The starting design is a 93-residue helical minibinder that lays its first and third helices against an SRPBCC domain-containing protein from Brevibacterium. Nothing here was tested at the bench: the structures and all effects on binding are computed.

Target sequence: MPLNSLQATNSLLRLEWTVAVPPTRTWGLLTEETYLKQWLGKLEQGTVSPEGSFDVDHGDGYKCSSSVLGFATGRTLRYTWKFPDEPTTEVSWELSPVSEGTKLKLDHSGLSDLIDSYRDGWPVHLTYLEAAALGTPLPSTMFWNLHSTFARLSPEK

Starting binder: DITEEEAKELYDLYKRAIYAILRLVEFFGIDPERFRKVLMKKLKENLKKKVEEAYEKGELKDKEKTAKVIMDIVDKAFDEALKEVKEEEEEEQ

Co-folded model of the target and the binder:
């Protein structure tokens, strides 16, 4: 099962996912435009690079703005996360090799009352990431349907 | 504007999307094999019903409208399957 852990408490979302490709491939999925558009959104401005900043369009001009706070190729990636009318939060990725591929850890902090929405959204994003990793990307038009579907699986409302 | 084969390919793609999220049901304590069987049944039932309705309305000639019909089929089938599986598990307790 690719989703190993999902914890959402005290404004911190933490999850662990086993991605079936090595860390070098997984790093590309997190940082390269050609892959980002298959699981997160369209890179509109800038690059995911050391000391860089970037915008990702999640659809219809709804853009997330980020500043890179940490960048250790193939191991760690940290950046700010700012949608309009949301507080600035922080996303942190950590990659480590395992026999099945990559253990990918995500921390998203500062979520406050947004935590339930992101709790339901990140597993869907990582489902898309895994499909992209395997060369069979899922249709982006289904994302919000799957988000709603996953929310209905949750025992909490 | 869209062929029968193109519509089938779109259906298979969207079905693959809902099956991808299905792998996560086990994390919430739902039996994935039971859920898959119920979901397949609901997909078949909703496909027949919705395709007939959409055909009568002329909605299957446009790729965008066909995609929306397929999305509705898949989404409704999941909701119905989830409700049925949850009711079955409650009765077994």

Helix 1 does most of the work. At one end, the binder's L13, Y14, R16, A17 and A20 meet the target's T136 to M142 stretch, much of it loop. Further along, the binder's I21, L24, V25 and F28 cover a hydrophobic surface that includes the target's L146, F150 and L153. Binder F27 rests on the target's N-terminal segment, and binder R23 forms a salt bridge with target E130. From helix 3, the binder's M71, F78 and L82 add nonpolar contacts, while D75 and D79 pair with target R152.

Each variant carries a mutation in the binder and is compared with the working design, the best one up to that point.

## Variant 1: Y14F

Y14F yields a binder that is predicted to grip the target less firmly than the starting design. On helix 1, Y14 lies against the target's P139 and M142 and hydrogen bonds to its T141. Phenylalanine lacks only the hydroxyl, yet it keeps no steady contact. Some contacts form elsewhere, but binder I21 loses the target's L146 and F150. The hydroxyl may help seat the ring and, through it, the helix.

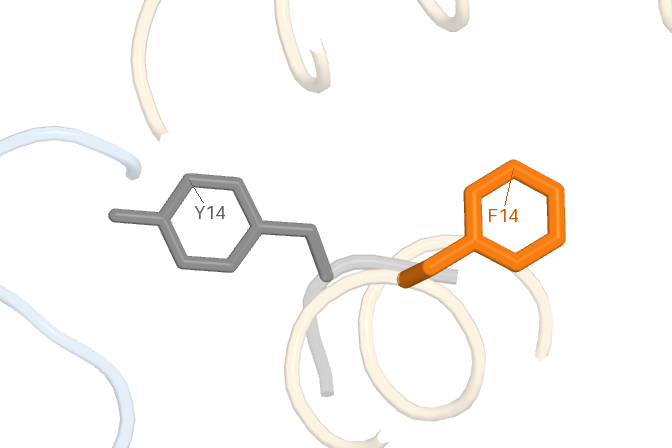
Y14F, with the old side chain in gray laid onto the new pose and the new one in orange; target residues, blue in close-ups, are too distant to be drawn here. Only one of the repeated predictions is pictured each time, with dashes for its possible hydrogen bonds; a bond that most other predictions lack is treated as absent in the text.

## Variant 2: R23A

R23A is likely a setback. The helix 1 arginine's salt bridge to target E130 gives way to a small nonpolar contact with target P2, and binder L82 comes off target L153. A methyl group apparently cannot make up for the long, charged side chain.

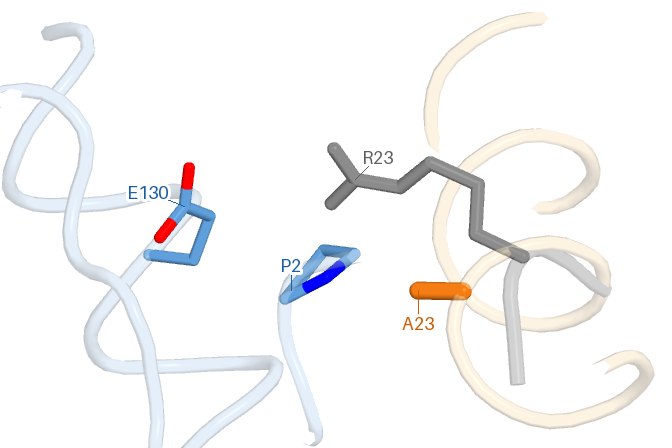
R23A, shown with the target's P2 and E130.

## Variant 3: L13E

The L13E variant's predicted affinity rises above that of the starting design. Glutamate leans on target P139 as leucine did, so the differences lie further along helix 1. The binder's Y14 gives up the target's P139 and T141 for N145, its A17 moves from target P139 to L146, and its I21 gains target T127.

Glutamate can touch a proline with its methylenes while leaving its charge in water, which may suit this edge of the interface and let the helix settle differently. L13E is carried forward.

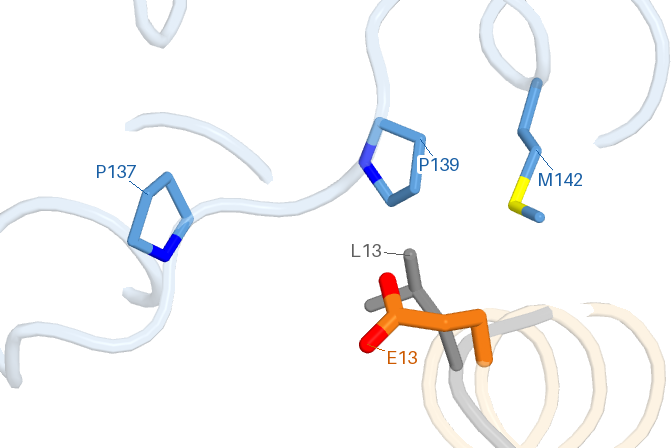
L13E, beside the target's P137, P139 and M142.

## Variant 4: L82K

The binder with L82K is predicted to be a much weaker hit than the working design. L82, on helix 3, rests against target L153, whereas lysine only grazes the target's R152, L153 and S154. Contacts also rearrange along helix 1, where binder V25 loses target L153. The likely cost is poorer cover for that leucine, together with a positive charge placed near the target's arginine.

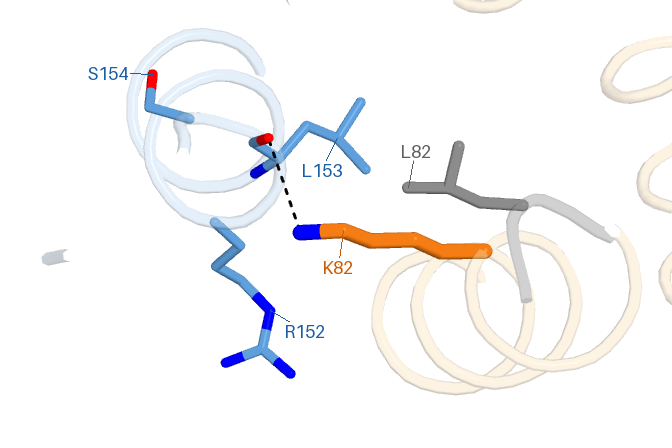
L82K, with target residues R152, L153 and S154.

## Variant 5: L24T

L24T yields a binder expected to hold the target far less firmly than the working design does. From helix 1, L24 reaches the target's P2, W17 and F150. Threonine meets the target's L3 and W17 but misses F150, and binder I21 loses target T127. Threonine is shorter, partly polar and less comfortable in a helix, any of which could hurt beside these aromatic rings.

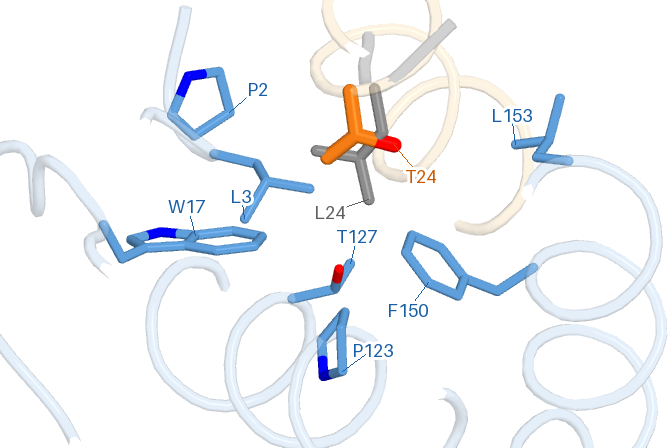
L24T, among target residues including L3, W17 and F150.

## Variant 6: F28Y

F28Y is likely a step backward. The ring on helix 1 keeps the target's F150, L153 and S154 and even adds a hydrogen bond to S154. Meanwhile the binder's Y14 and A17 slip back to their starting partners around target P139. A new hydrogen bond need not be a net gain: the hydroxyl may give up better interactions with water, or nudge the helix out of place.

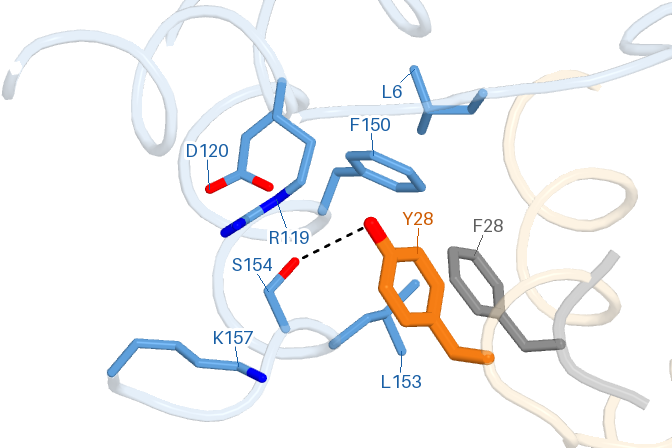
F28Y, with surrounding target residues including F150, L153 and S154.

## Variant 7: R23S

The R23S variant's computed affinity sinks below that of the working design. By now binder R23 lies against target P2 without the salt bridge to E130, so losing that bridge cannot be the explanation. Serine only brushes the target's M1 and P2. Together with the alanine result, this suggests that short side chains serve the position poorly.

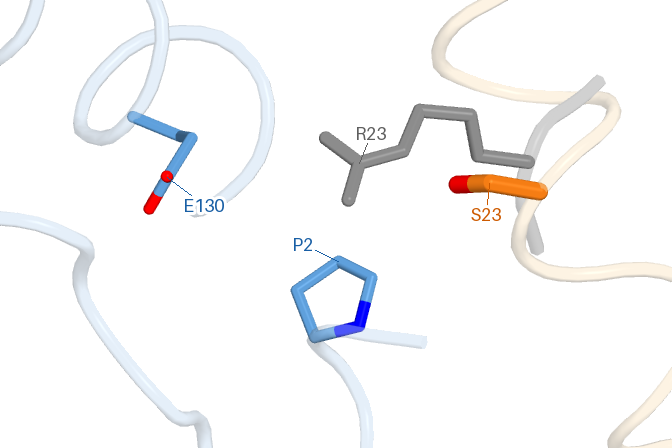
R23S, near the target's P2 and E130.

## Variant 8: V25A

With V25A, the binder is modelled as a stronger hit than the working design. Both side chains touch target L153 from helix 1, and no other contact changes, so the contacts do not explain the gain. Alanine favors a helix more than valine does, and it may fit more easily in a tight space. V25A joins L13E in the working design.

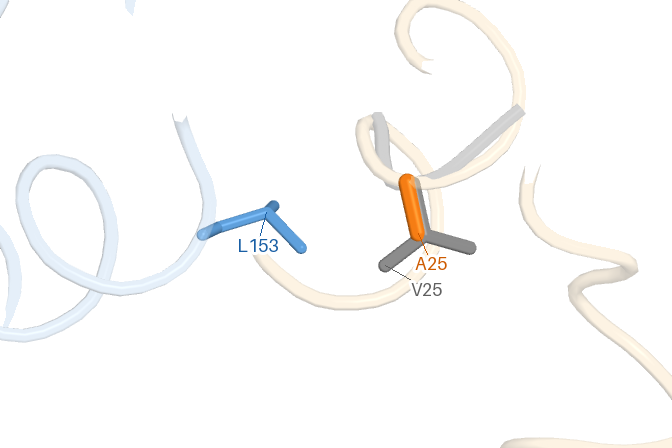
V25A, next to target L153.

## Variant 9: A25W

A25W yields a binder with a far looser predicted grip than the working design. Tryptophan still touches target L153, but the binder's F28 and L82 both lose that residue, and F28 also loses target S154. New contacts at the binder's A17 and L24 do not compensate. The large ring seems to crowd out its neighbors, consistent with alanine doing better than valine here.

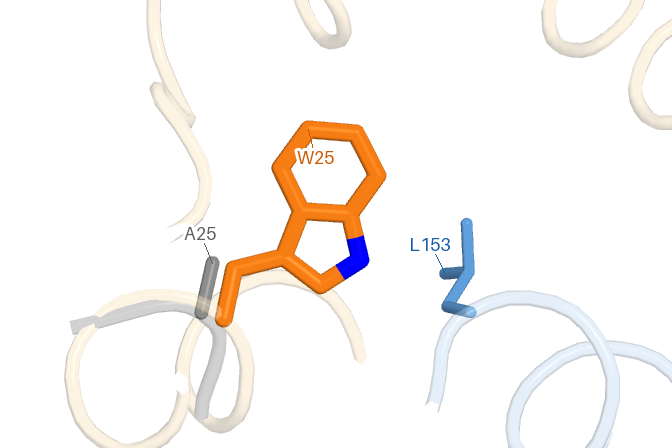
A25W, next to target L153.

## Variant 10: F35Y

F35Y is likely a setback. This helix 2 position only skims target L153 with either ring. The binder's I21 gains target T149 and its F78 gains target L153, so the contacts offer no reason for the decline. One possibility is that the hydroxyl sits poorly among the binder's own helices.

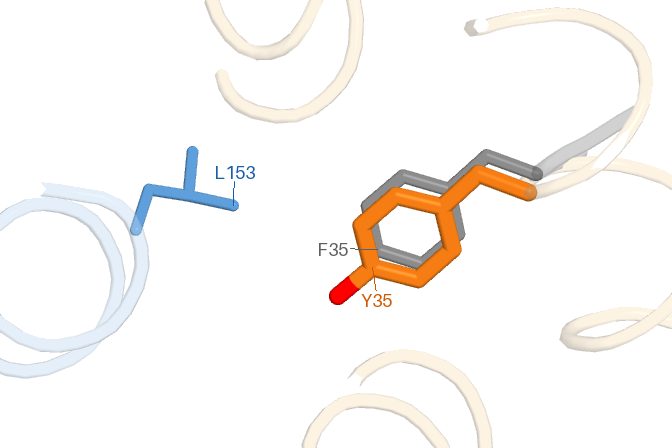
F35Y, shown with target L153.

## Variant 11: R23Q

The R23Q variant's affinity is predicted to stay about level with the working design's. Arginine's contact with target P2 is replaced by a faint one with target M1, and nothing else changes. Glutamine is longer than alanine or serine and may be an adequate stand-in here, even without a charge. With no clear gain, the working design keeps R23.

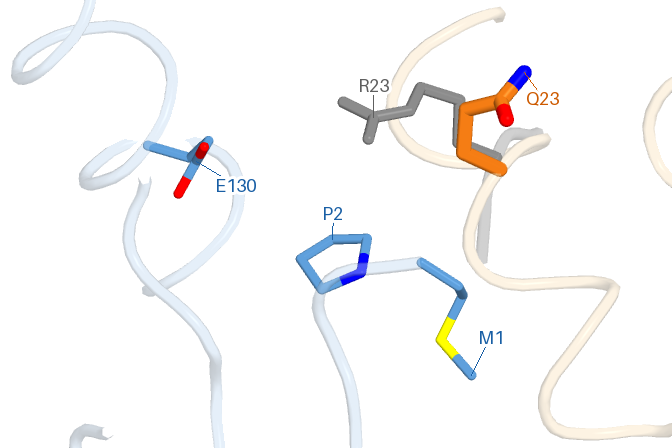
R23Q, with the target's M1, P2 and E130.

## Variant 12: I30N

The binder with I30N is expected to be a much weaker hit than the working design. I30, in the loop after helix 1, makes only glancing contact with target L153. Asparagine hydrogen bonds to that residue's backbone, but among other rearrangements binder F28 loses target L153 and binder I21 loses target T127. Isoleucine may support the surrounding hydrophobic cluster in a way that a polar amide cannot.

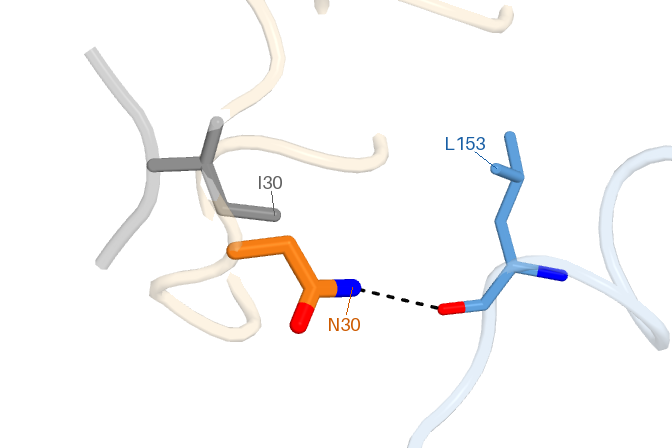
I30N, beside target L153.

## Variant 13: L24V

L24V yields a binder predicted to grip less firmly than the working design. Valine retains leucine's partners, the target's W17 and F150, and adds its L3, while binder F27 loses target M1. The penalty is milder than threonine's, although that was on an earlier working design. Both results suggest that the site prefers leucine's reach and shape to a short, beta-branched side chain.

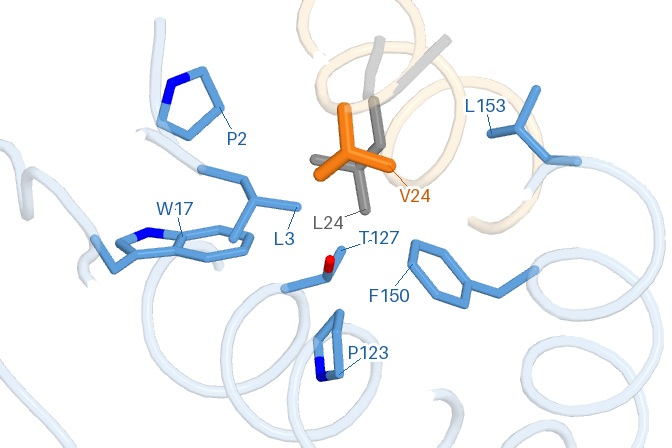
L24V, among target residues including L3, W17 and F150.

## Variant 14: I21Y

I21Y is likely a major setback. From the center of helix 1's binding face, I21 spans the target's T127, L146 and F150. Tyrosine keeps only L146, and the binder shifts on the target. Although the binder's A17 and A20 gain contacts, its Y14 loses target M142, its R16 loses a hydrogen bond to the backbone of target T136, and its L24 loses target W17. The ring is probably too large for the space, so the disturbance spreads along the helix.

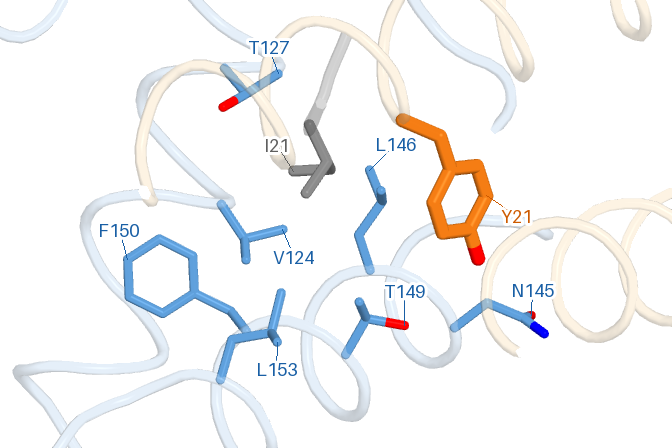
I21Y, with nearby target residues including T127, L146 and F150.

## Variant 15: A17G

The A17G variant's modelled affinity rises above that of the working design. Alanine sits against target L146, whereas glycine scarcely reaches the target's L138 and L146. One turn along helix 1, binder I21 gains target T149. Glycine usually costs a helix some stability, but removing the methyl group may allow a closer fit here. A17G is carried forward with L13E and V25A.

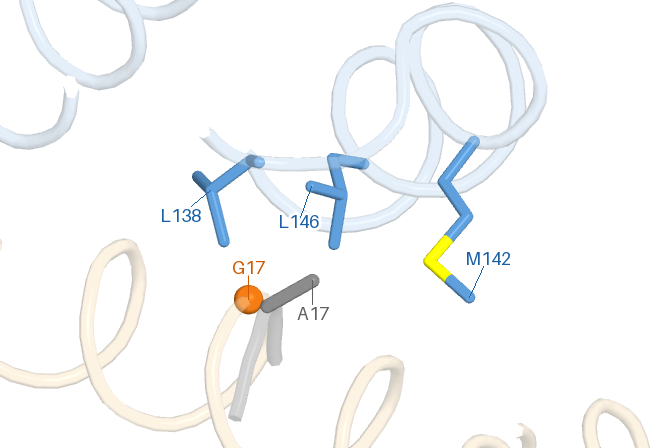
A17G, facing the target's L138, M142 and L146.

## Variant 16: R23Q with G17 in place

With R23Q, the binder is now predicted to be a far weaker hit than the working design. Locally little changes: arginine grazes the target's M1 and P2, and glutamine grazes only M1. Yet the binder as a whole moves. Its Y14 trades the target's N145 and L146 for P139, and its R16 loses target L138.

The same mutation was neutral before A17G, so its effect appears to depend on the background. The faint contacts at position 23 do not explain why. The working design keeps its arginine.

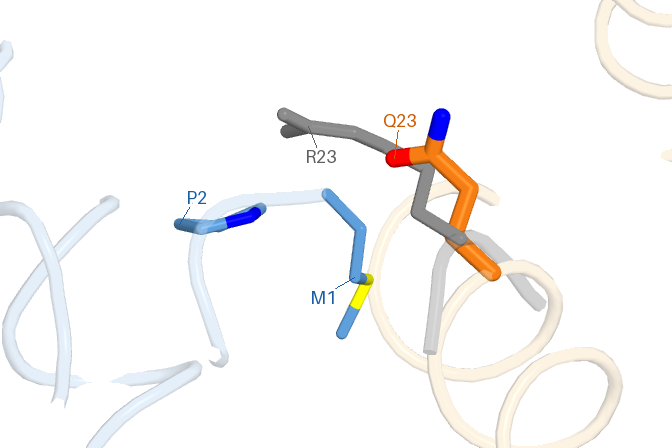
R23Q, shown with the target's M1 and P2.

## The resulting design

The best design overall is L13E/V25A/A17G. It is predicted to bind far better than the starting design, and its interface is modelled with confidence.

Final binder: DITEEEAKELYDEYKRGIYAILRLAEFFGIDPERFRKVLMKKLKENLKKKVEEAYEKGELKDKEKTAKVIMDIVDKAFDEALKEVKEEEEEEQ

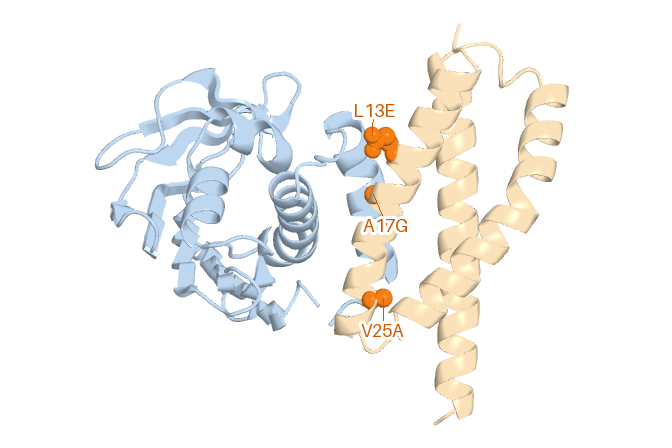
The whole final complex, with the target in pale blue, the binder in pale orange and the changes L13E/V25A/A17G as orange spheres.

## What this target wants

The predictions favor a closely fitted hydrophobic face along the target helix that carries M142, L146, T149, F150 and L153. On the binder, that means isoleucine at 21, leucine at 24 to reach the target's W17 and F150, and phenylalanine at 28 and leucine at 82 around target L153. Small residues do best beside these, with glycine at 17 and alanine at 25. The binder's I30 and F35 are best left nonpolar, though they hardly meet the target.

Toward the edges, the predictions favor glutamate at binder position 13, tyrosine at 14 and arginine at 23. The final interface also includes binder R16 hydrogen bonding to the backbone of the target's T136 and P137, binder F27 on the target's N-terminal segment, and binder D79 paired with target R152, though none of these was varied.

The changes to avoid, by these predictions, are bulky rings at binder positions 21 and 25, shorter side chains at 23 and 24, and polar or charged groups at 28, 30, 35 and 82. Around target L153, even mutations that add a hydrogen bond fare worse than the nonpolar residues they replace.